Substitutions in a nanobody against an actinomycete SH3 domain-containing protein

The target was an SH3 domain-containing protein from Actinomycetes, possibly a single domain of it: MKALWKKSAAAITLGAALSAAAAAAPAQAAVPKLSSTIKLCSSFPHNGYGGAVSYSDRASKCAQVYTDTTLNVRTGPGSGYSYAGYTLRAGQVYEFDCWTYGESVDGDNIWLKVYTAGGSRWVTDRYVYTGPNVTSIIGRC

The starting nanobody, numbered sequentially along the chain: QVQLVESGGALVQPGGSLRLSCAASGFTVSLVIMRWYRQAPGKEREWVAGMTPGEGETSYEDSVKGRFTISRDDARNTVYLQMNSLKPEDTAVYYCNVRLDGEYWGQGTQVTVSS

Computed backbone of the complex, before any changes:
Amino acid sequence: MKALWKKSAAAITLGAALSAAAAAAPAQAAVPKLSSTIKLCSSFPHNGYGGAVSYSDRASKCAQVYTDTTLNVRTGPGSGYSYAGYTLRAGQVYEFDCWTYGESVDGDNIWLKVYTAGGSRWVTDRYVYTGPNVTSIIGRC
Amino acid sequence: QVQLVESGGALVQPGGSLRLSCAASGFTVSLVIMRWYRQAPGKEREWVAGMTPGEGETSYEDSVKGRFTISRDDARNTVYLQMNSLKPEDTAVYYCNVRLDGEYWGQGTQVTVSS
Repeated sequence: MKALWKKSAAAITLGAALSAAAAAAPAQAAVPKLSSTIKLCSSFPHNGYGGAVSYSDRASKCAQVYTDTTLNVRTGPGSGYSYAGYTLRAGQVYEFDCWTYGESVDGDNIWLKVYTAGGSRWVTDRYVYTGPNVTSIIGRC
Repeated sequence: QVQLVESGGALVQPGGSLRLSCAASGFTVSLVIMRWYRQAPGKEREWVAGMTPGEGETSYEDSVKGRFTISRDDARNTVYLQMNSLKPEDTAVYYCNVRLDGEYWGQGTQVTVSS
């Protein structure tokens, strides 16, 4: 959280700790949408995660998680599978290895195997900017 | 040449601690996802912990959360697994792992937790 406040020379008081007003800051500012589709990881700006822009695997495909959604990671392709203990961050770019059919989420039954710091795990396609051609751009598991 | 070398495995009593090391060469550990896995006799290799590039966000398998800590020394190009409150079920060969142009594994280091 960023606190937005203006420092003023008139606000200096001897011997008192000044509390900055806790203002809602967009420290987390609107996360920009980078792409509507899954594509080569090397075509994304480096954002410190996902491996694509820092590495030699030039065939890897990456996509951005929706900018307003934290995405639960599952041990299989459906919400009936256990939660894997972590989430994908809103607006972050991740590497996706393959797709499969699973539980339909809001009309989308595609599930993606994601490469993360966690074990091999799954997320619904519904909240990833993969575009209409994901099943032809990455292979089926 | 990519190489991962694990060390620090030992025989310890339940409740004990160990620190495993993974010395890496041929790539920079702070620029990639680094992971620890383990394999108990007769079982599939399972994920234990992982660490993201850069600032190094960490993730842990549920059974080790709060007991194990993954960390990194960028100057030594080395990843660690601090294992506390060890239990007999932690007995396994521990491997570090990286994905680059393929999957790379070390030879592993044996951890045995027994009286």

All structures and binding changes described here were computed predictions, not laboratory measurements.

The first variant combined Glu57Gln in CDR2 with Asp101Ser in CDR3, and it was predicted to bind more strongly than the starting design. Glu57 had formed a salt bridge with the target's Arg89, and Asp101 had only grazed the target's Ser56. Neither new residue made a steady contact, so the contacts did not explain the gain. Both substitutions removed a negative charge, but neither was tested alone. This variant became the template, the best design so far and the basis for further substitutions.

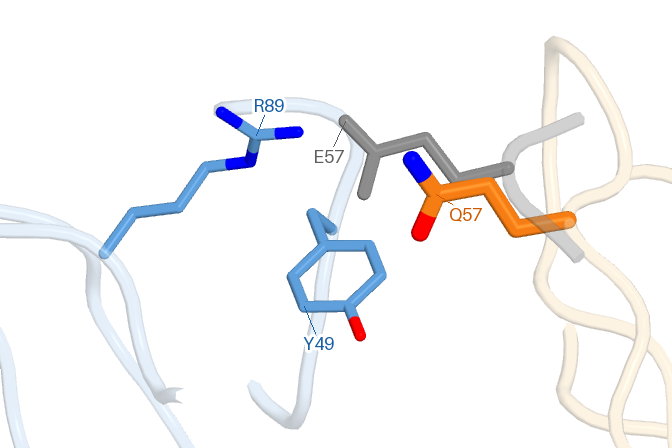
Glu57Gln near Tyr49 and Arg89 of the target, with the old side chain gray, the new one orange and target residues blue. In every panel, a dashed line is a polar contact in that particular model; the text counts only contacts that most of the models share.

When Pro53Asn was introduced into CDR2 of the template, predicted binding declined sharply. The proline had made no steady contact, and the asparagine merely brushed the target's Gly50 and Gly51. Proline restricts the backbone, so it may have been holding the loop in a useful shape. The template kept it.

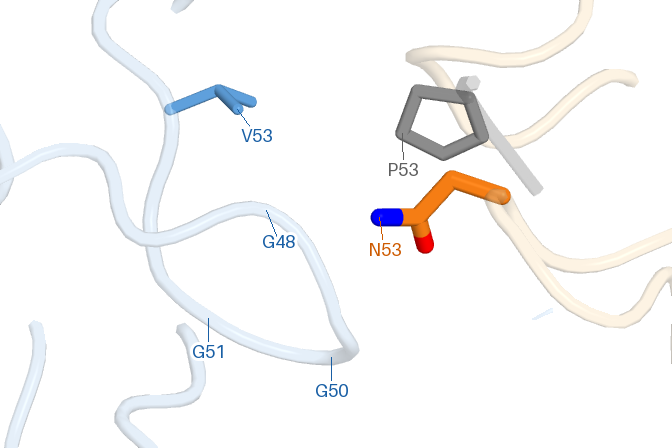
Pro53Asn beside the target's Gly48, Gly50, Gly51 and Val53.

Ser59Pro, also in CDR2, was an affinity-neutral change in the model. Serine had lightly touched the target's Ala117 and Gly118, whereas proline packed against both and against Tyr86. The binder's Gln57 also gained a hydrogen bond to the backbone of target Thr87. These extra contacts brought no clear benefit, and the proline was not adopted.

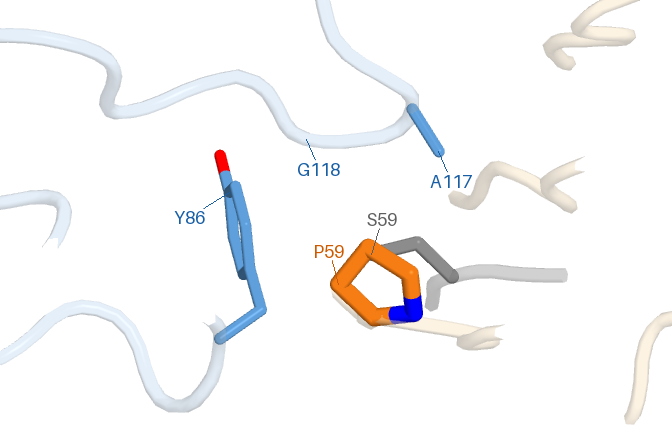
Ser59Pro with Tyr86, Ala117 and Gly118 of the target.

For Arg99Ile in CDR3, the predicted effect on binding was strongly unfavorable. Arg99 had formed salt bridges with Glu95 and Asp97, on a strand of the target, while lying against its Tyr115. The variant could not be placed on the target with confidence, so its contacts were unknown. A short, uncharged isoleucine could not have paired with those carboxylates, which was the likely problem. Arg99 stayed.

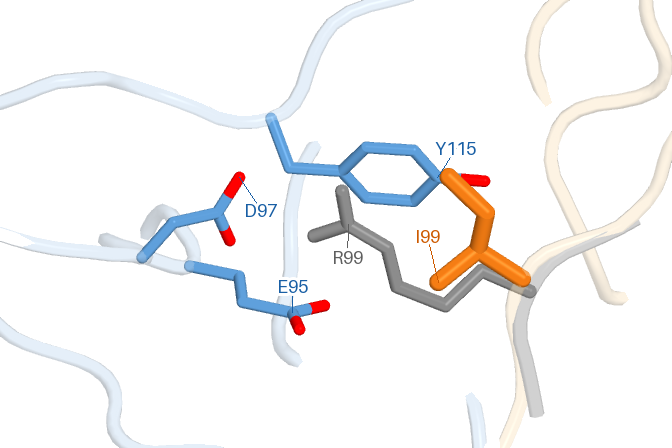
Arg99Ile laid onto the template's pose, with the target's Glu95, Asp97 and Tyr115.

Ile33Met in CDR1, together with Pro53Leu, appeared highly detrimental to predicted binding. Ile33 had rested against the target's Tyr115, Thr116 and Ala117, and methionine kept only the first two. Leu53 gained packing against target Gly51. Since replacing Pro53 alone had already been costly, losing the proline was a plausible cause, although the methionine could have contributed. Neither was kept.

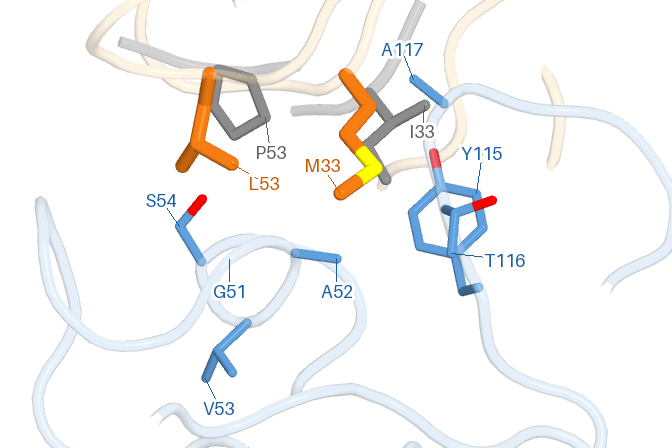
Ile33Met and Pro53Leu with target residues Gly51 to Ser54 and Tyr115 to Ala117.

The computed outcome of Leu31Met in CDR1 was essentially no change in engagement of the target. The backbone of Leu31 had hydrogen-bonded to target Ser54 in the starting design, but in the template this residue had no steady contact. Methionine found none either, and the leucine remained.

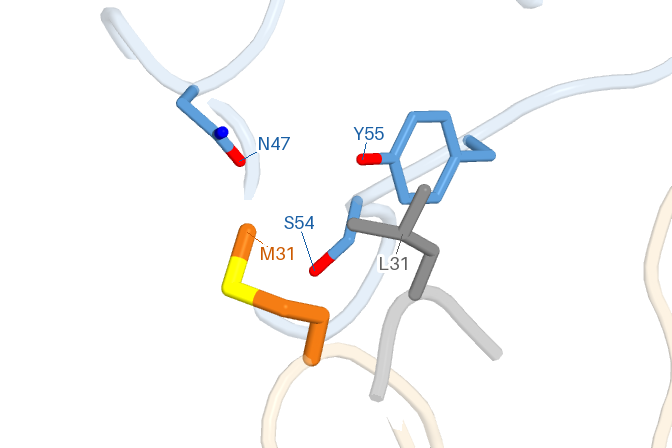
Leu31Met near the target's Asn47, Ser54 and Tyr55.

The Ile33Ala variant was predicted to bind less strongly than the template. Alanine still reached the target's Thr116 but lost the packing on Tyr115 and Ala117. Elsewhere, the binder's Arg35 settled against target Gly118, and its Thr52 and Gln57 against target Tyr86, without making up the loss. This suggested that position 33 needed more nonpolar bulk than a methyl group, and Ile33 was retained.

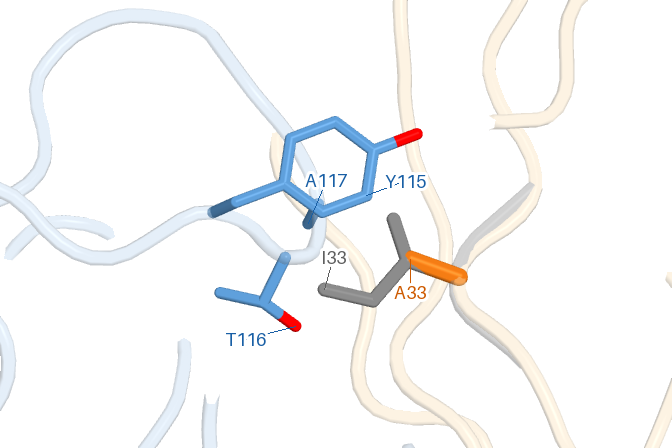
Ile33Ala with the target's Tyr115, Thr116 and Ala117, the template laid onto the variant's pose.

With Leu31Val in the template, modelled binding held steady. Like leucine and methionine, valine made no lasting contact, which fitted a side chain that contributed little to the interface. It was not carried forward.

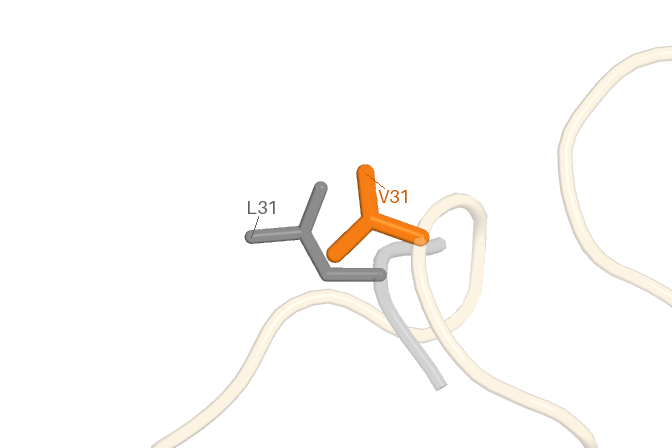
Leu31Val, with no target residue close enough to be drawn.

Ile33Val paired with Thr52Glu in CDR2 was predicted to be affinity-neutral. Valine, branched like isoleucine but one carbon smaller, preserved the packing on the target's Tyr115, Thr116 and Ala117. Thr52 had only skimmed target Ala117, while glutamate hydrogen-bonded to Tyr86 and the Ala117 backbone and packed against both residues and Thr116. Either both substitutions were harmless or a gain at one offset a loss at the other. The template was unchanged.

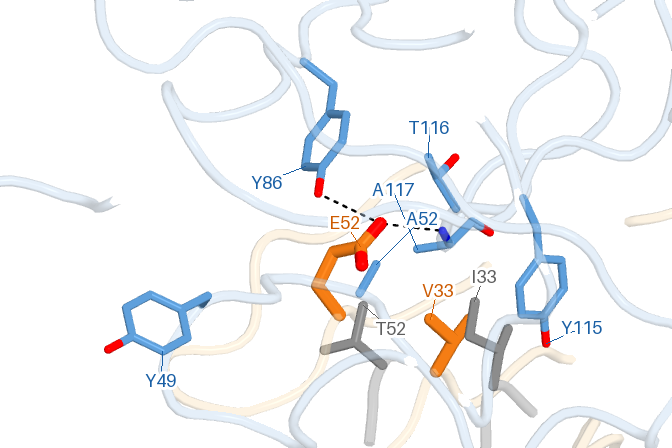
Ile33Val and Thr52Glu with the target's Tyr49, Ala52, Tyr86 and Tyr115 to Ala117.

The computed effect of Arg35Lys, on the CDR1 side of the binder, was favorable for binding. Arginine had hydrogen-bonded to the backbone of the target's Thr116 and Gly118 and leaned on Tyr115. Lysine kept those hydrogen bonds but packed against Ala117 instead. Both side chains can donate hydrogen bonds to backbone carbonyls, and the slimmer lysine may have fitted this loop better in this template. The variant became the new template.

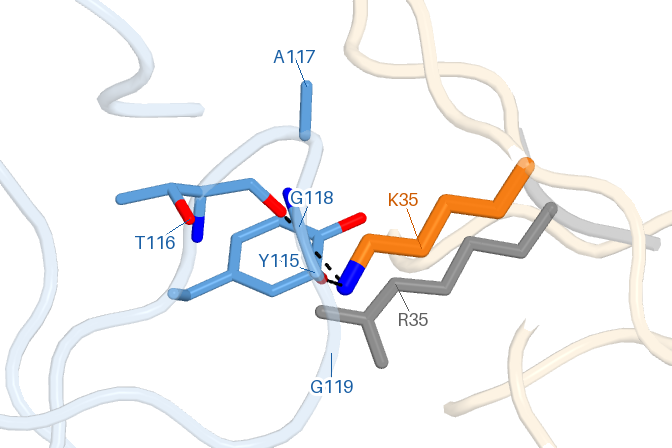
Arg35Lys beside the target loop from Tyr115 to Gly119.

Arg99Leu appeared very damaging to binding in the prediction. Leucine still packed against the target's Tyr115, but the salt bridges to Glu95 and Asp97 disappeared, along with a backbone hydrogen bond between position 99 and Tyr115. The binder's Ile33 picked up a backbone hydrogen bond to that tyrosine, which did not compensate. Together with Arg99Ile, this suggested that nonpolar packing could not stand in for the charge pairing, so the arginine stayed.

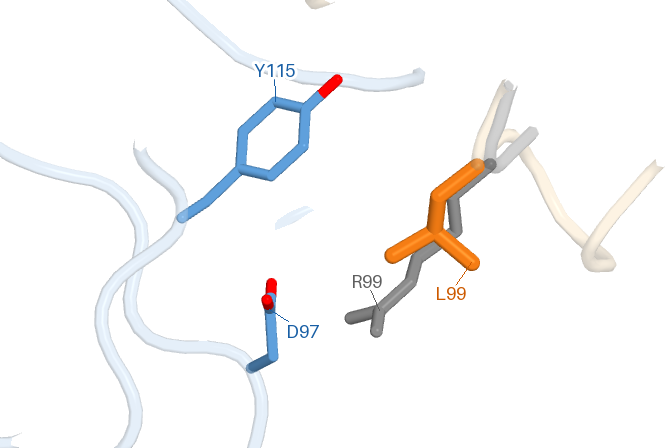
Arg99Leu with the target's Asp97 and Tyr115, the template laid onto the variant's pose.

The predicted outcome of combining Gly50Phe and Thr52Ile in CDR2 was a large loss of engagement. Both original residues had been in light contact with the target's Ala117, and the variant gave no reliable binding arrangement. An aromatic ring in place of glycine might have crowded the target loop, but the isoleucine's share could not be separated out. Both substitutions were dropped.

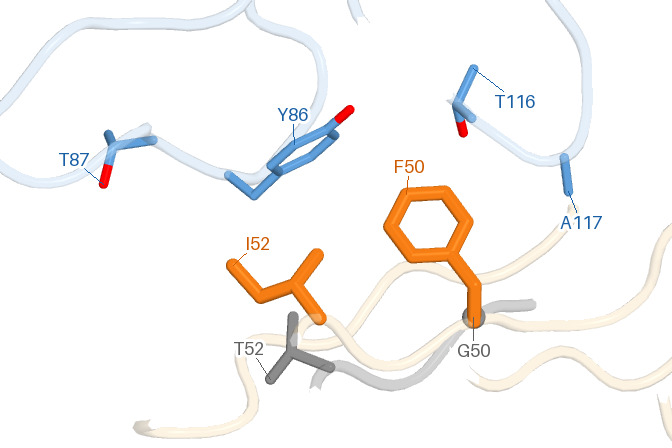
Gly50Phe and Thr52Ile with the target's Tyr86, Thr87, Thr116 and Ala117.

The Ser59Asp variant was predicted to bind much more strongly than the template. Serine had made only glancing contact with the target's Tyr86, Ala117 and Gly118. Aspartate packed against all of them, hydrogen-bonded to Tyr86 and formed a salt bridge with target Arg121. Meanwhile, the binder's Thr52 gained packing on Ala117 and its Ile33 lost it. Proline had packed on the same residues without benefit, so the carboxylate's polar interactions probably accounted for the gain. This variant became the template.

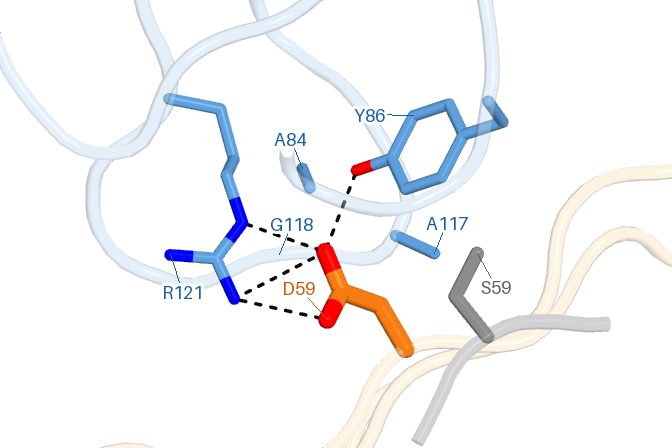
Ser59Asp with the target's Ala84, Tyr86, Ala117, Gly118 and Arg121.

When Asp59Leu was introduced into that template, predicted binding declined. Leucine still lay against the target's Tyr86 and Ala117, but it lost the hydrogen bond, the salt bridge and the Gly118 contact. The binder's Trp47, Thr52 and Gln57 also lost packing on target Arg121, Ala117 and Tyr86, respectively, although Ile33 regained Ala117. Leucine is close to aspartate in shape, so this supported the inference that charge and hydrogen bonding mattered here. Asp59 was kept.

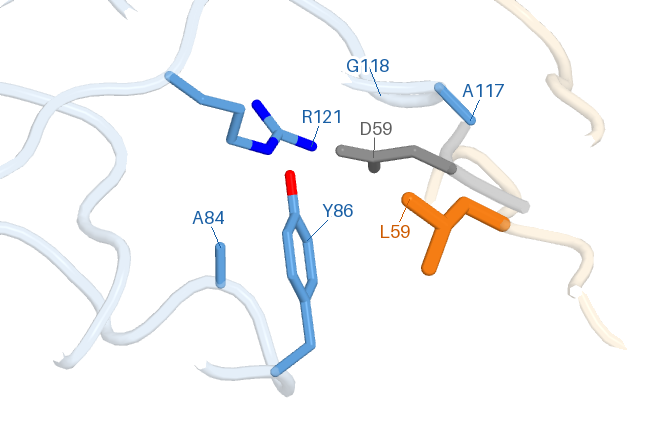
Asp59Leu with the target's Ala84, Tyr86, Ala117, Gly118 and Arg121.

Leu100Ile in CDR3 left the computed affinity about the same. Leucine had just brushed the target's Ser56 and Asp57, while the isoleucine variant made a backbone hydrogen bond to target Ser54. The position seemed to tolerate either isomer, and the template kept leucine.

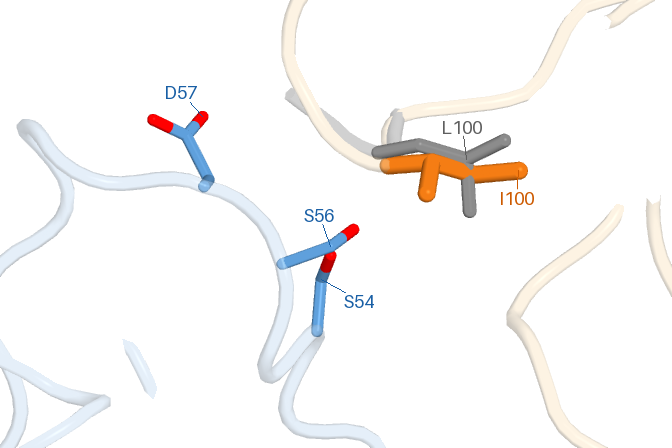
Leu100Ile near the target's Ser54, Ser56 and Asp57.

The reversion Lys35Arg was predicted to be neutral for binding. Arginine preserved the hydrogen bonds to the backbone of the target's Thr116 and Gly118 and traded packing on Ala117 for Tyr115. Lysine's earlier advantage was therefore not evident with Asp59 present, and the contacts did not explain why. Lys35 stayed in the template.

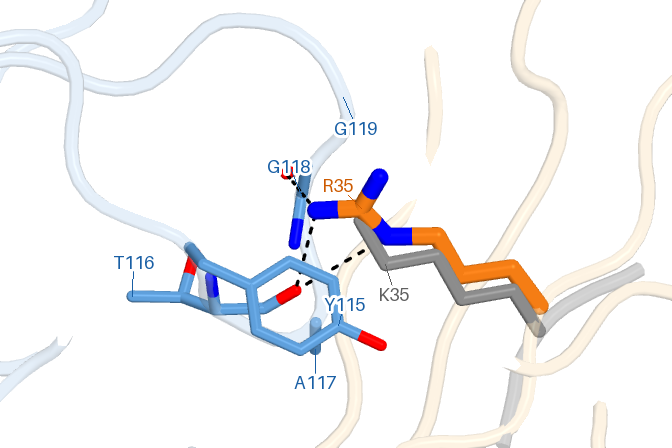
Lys35Arg beside the target loop from Tyr115 to Gly119.

The best design overall carried Arg35Lys, Glu57Gln, Ser59Asp and Asp101Ser. It had a confidently modelled interface and was predicted to bind far more strongly than the starting nanobody.

Its sequence was: QVQLVESGGALVQPGGSLRLSCAASGFTVSLVIMKWYRQAPGKEREWVAGMTPGEGQTDYEDSVKGRFTISRDDARNTVYLQMNSLKPEDTAVYYCNVRLSGEYWGQGTQVTVSS

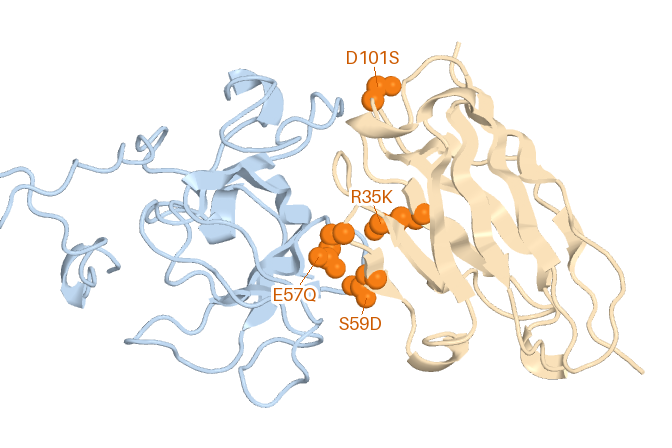
The whole final complex, with the target pale blue, the binder pale orange and the side chains that differ from the start as orange spheres.

Taken together, the predictions favored a binder that held the target's Tyr115 to Gly119 loop and matched the charges on the nearby strands. That meant arginine at binder position 99, facing the target's Glu95 and Asp97, and aspartate at binder position 59, facing its Arg121 and Tyr86. Along the loop, they favored a branched nonpolar residue at binder position 33, with isoleucine the best supported, and lysine or arginine at 35 to hydrogen-bond to the target backbone. The binder's Gly50 and framework Trp47 both hydrogen-bonded to the backbone of target Ala117, and the tryptophan also packed on Ala117 to Gly119 and Arg121, though it was never varied.

Binder positions 31 and 100 tolerated the conservative substitutions tried. The predictions argued against nonpolar replacements for Arg99 or Asp59, trimming Ile33 to alanine, replacing Pro53, and adding bulk at positions 50 and 52 together. Extra contacts alone did not reliably help, and the largest predicted gain came from placing a charge opposite its partner.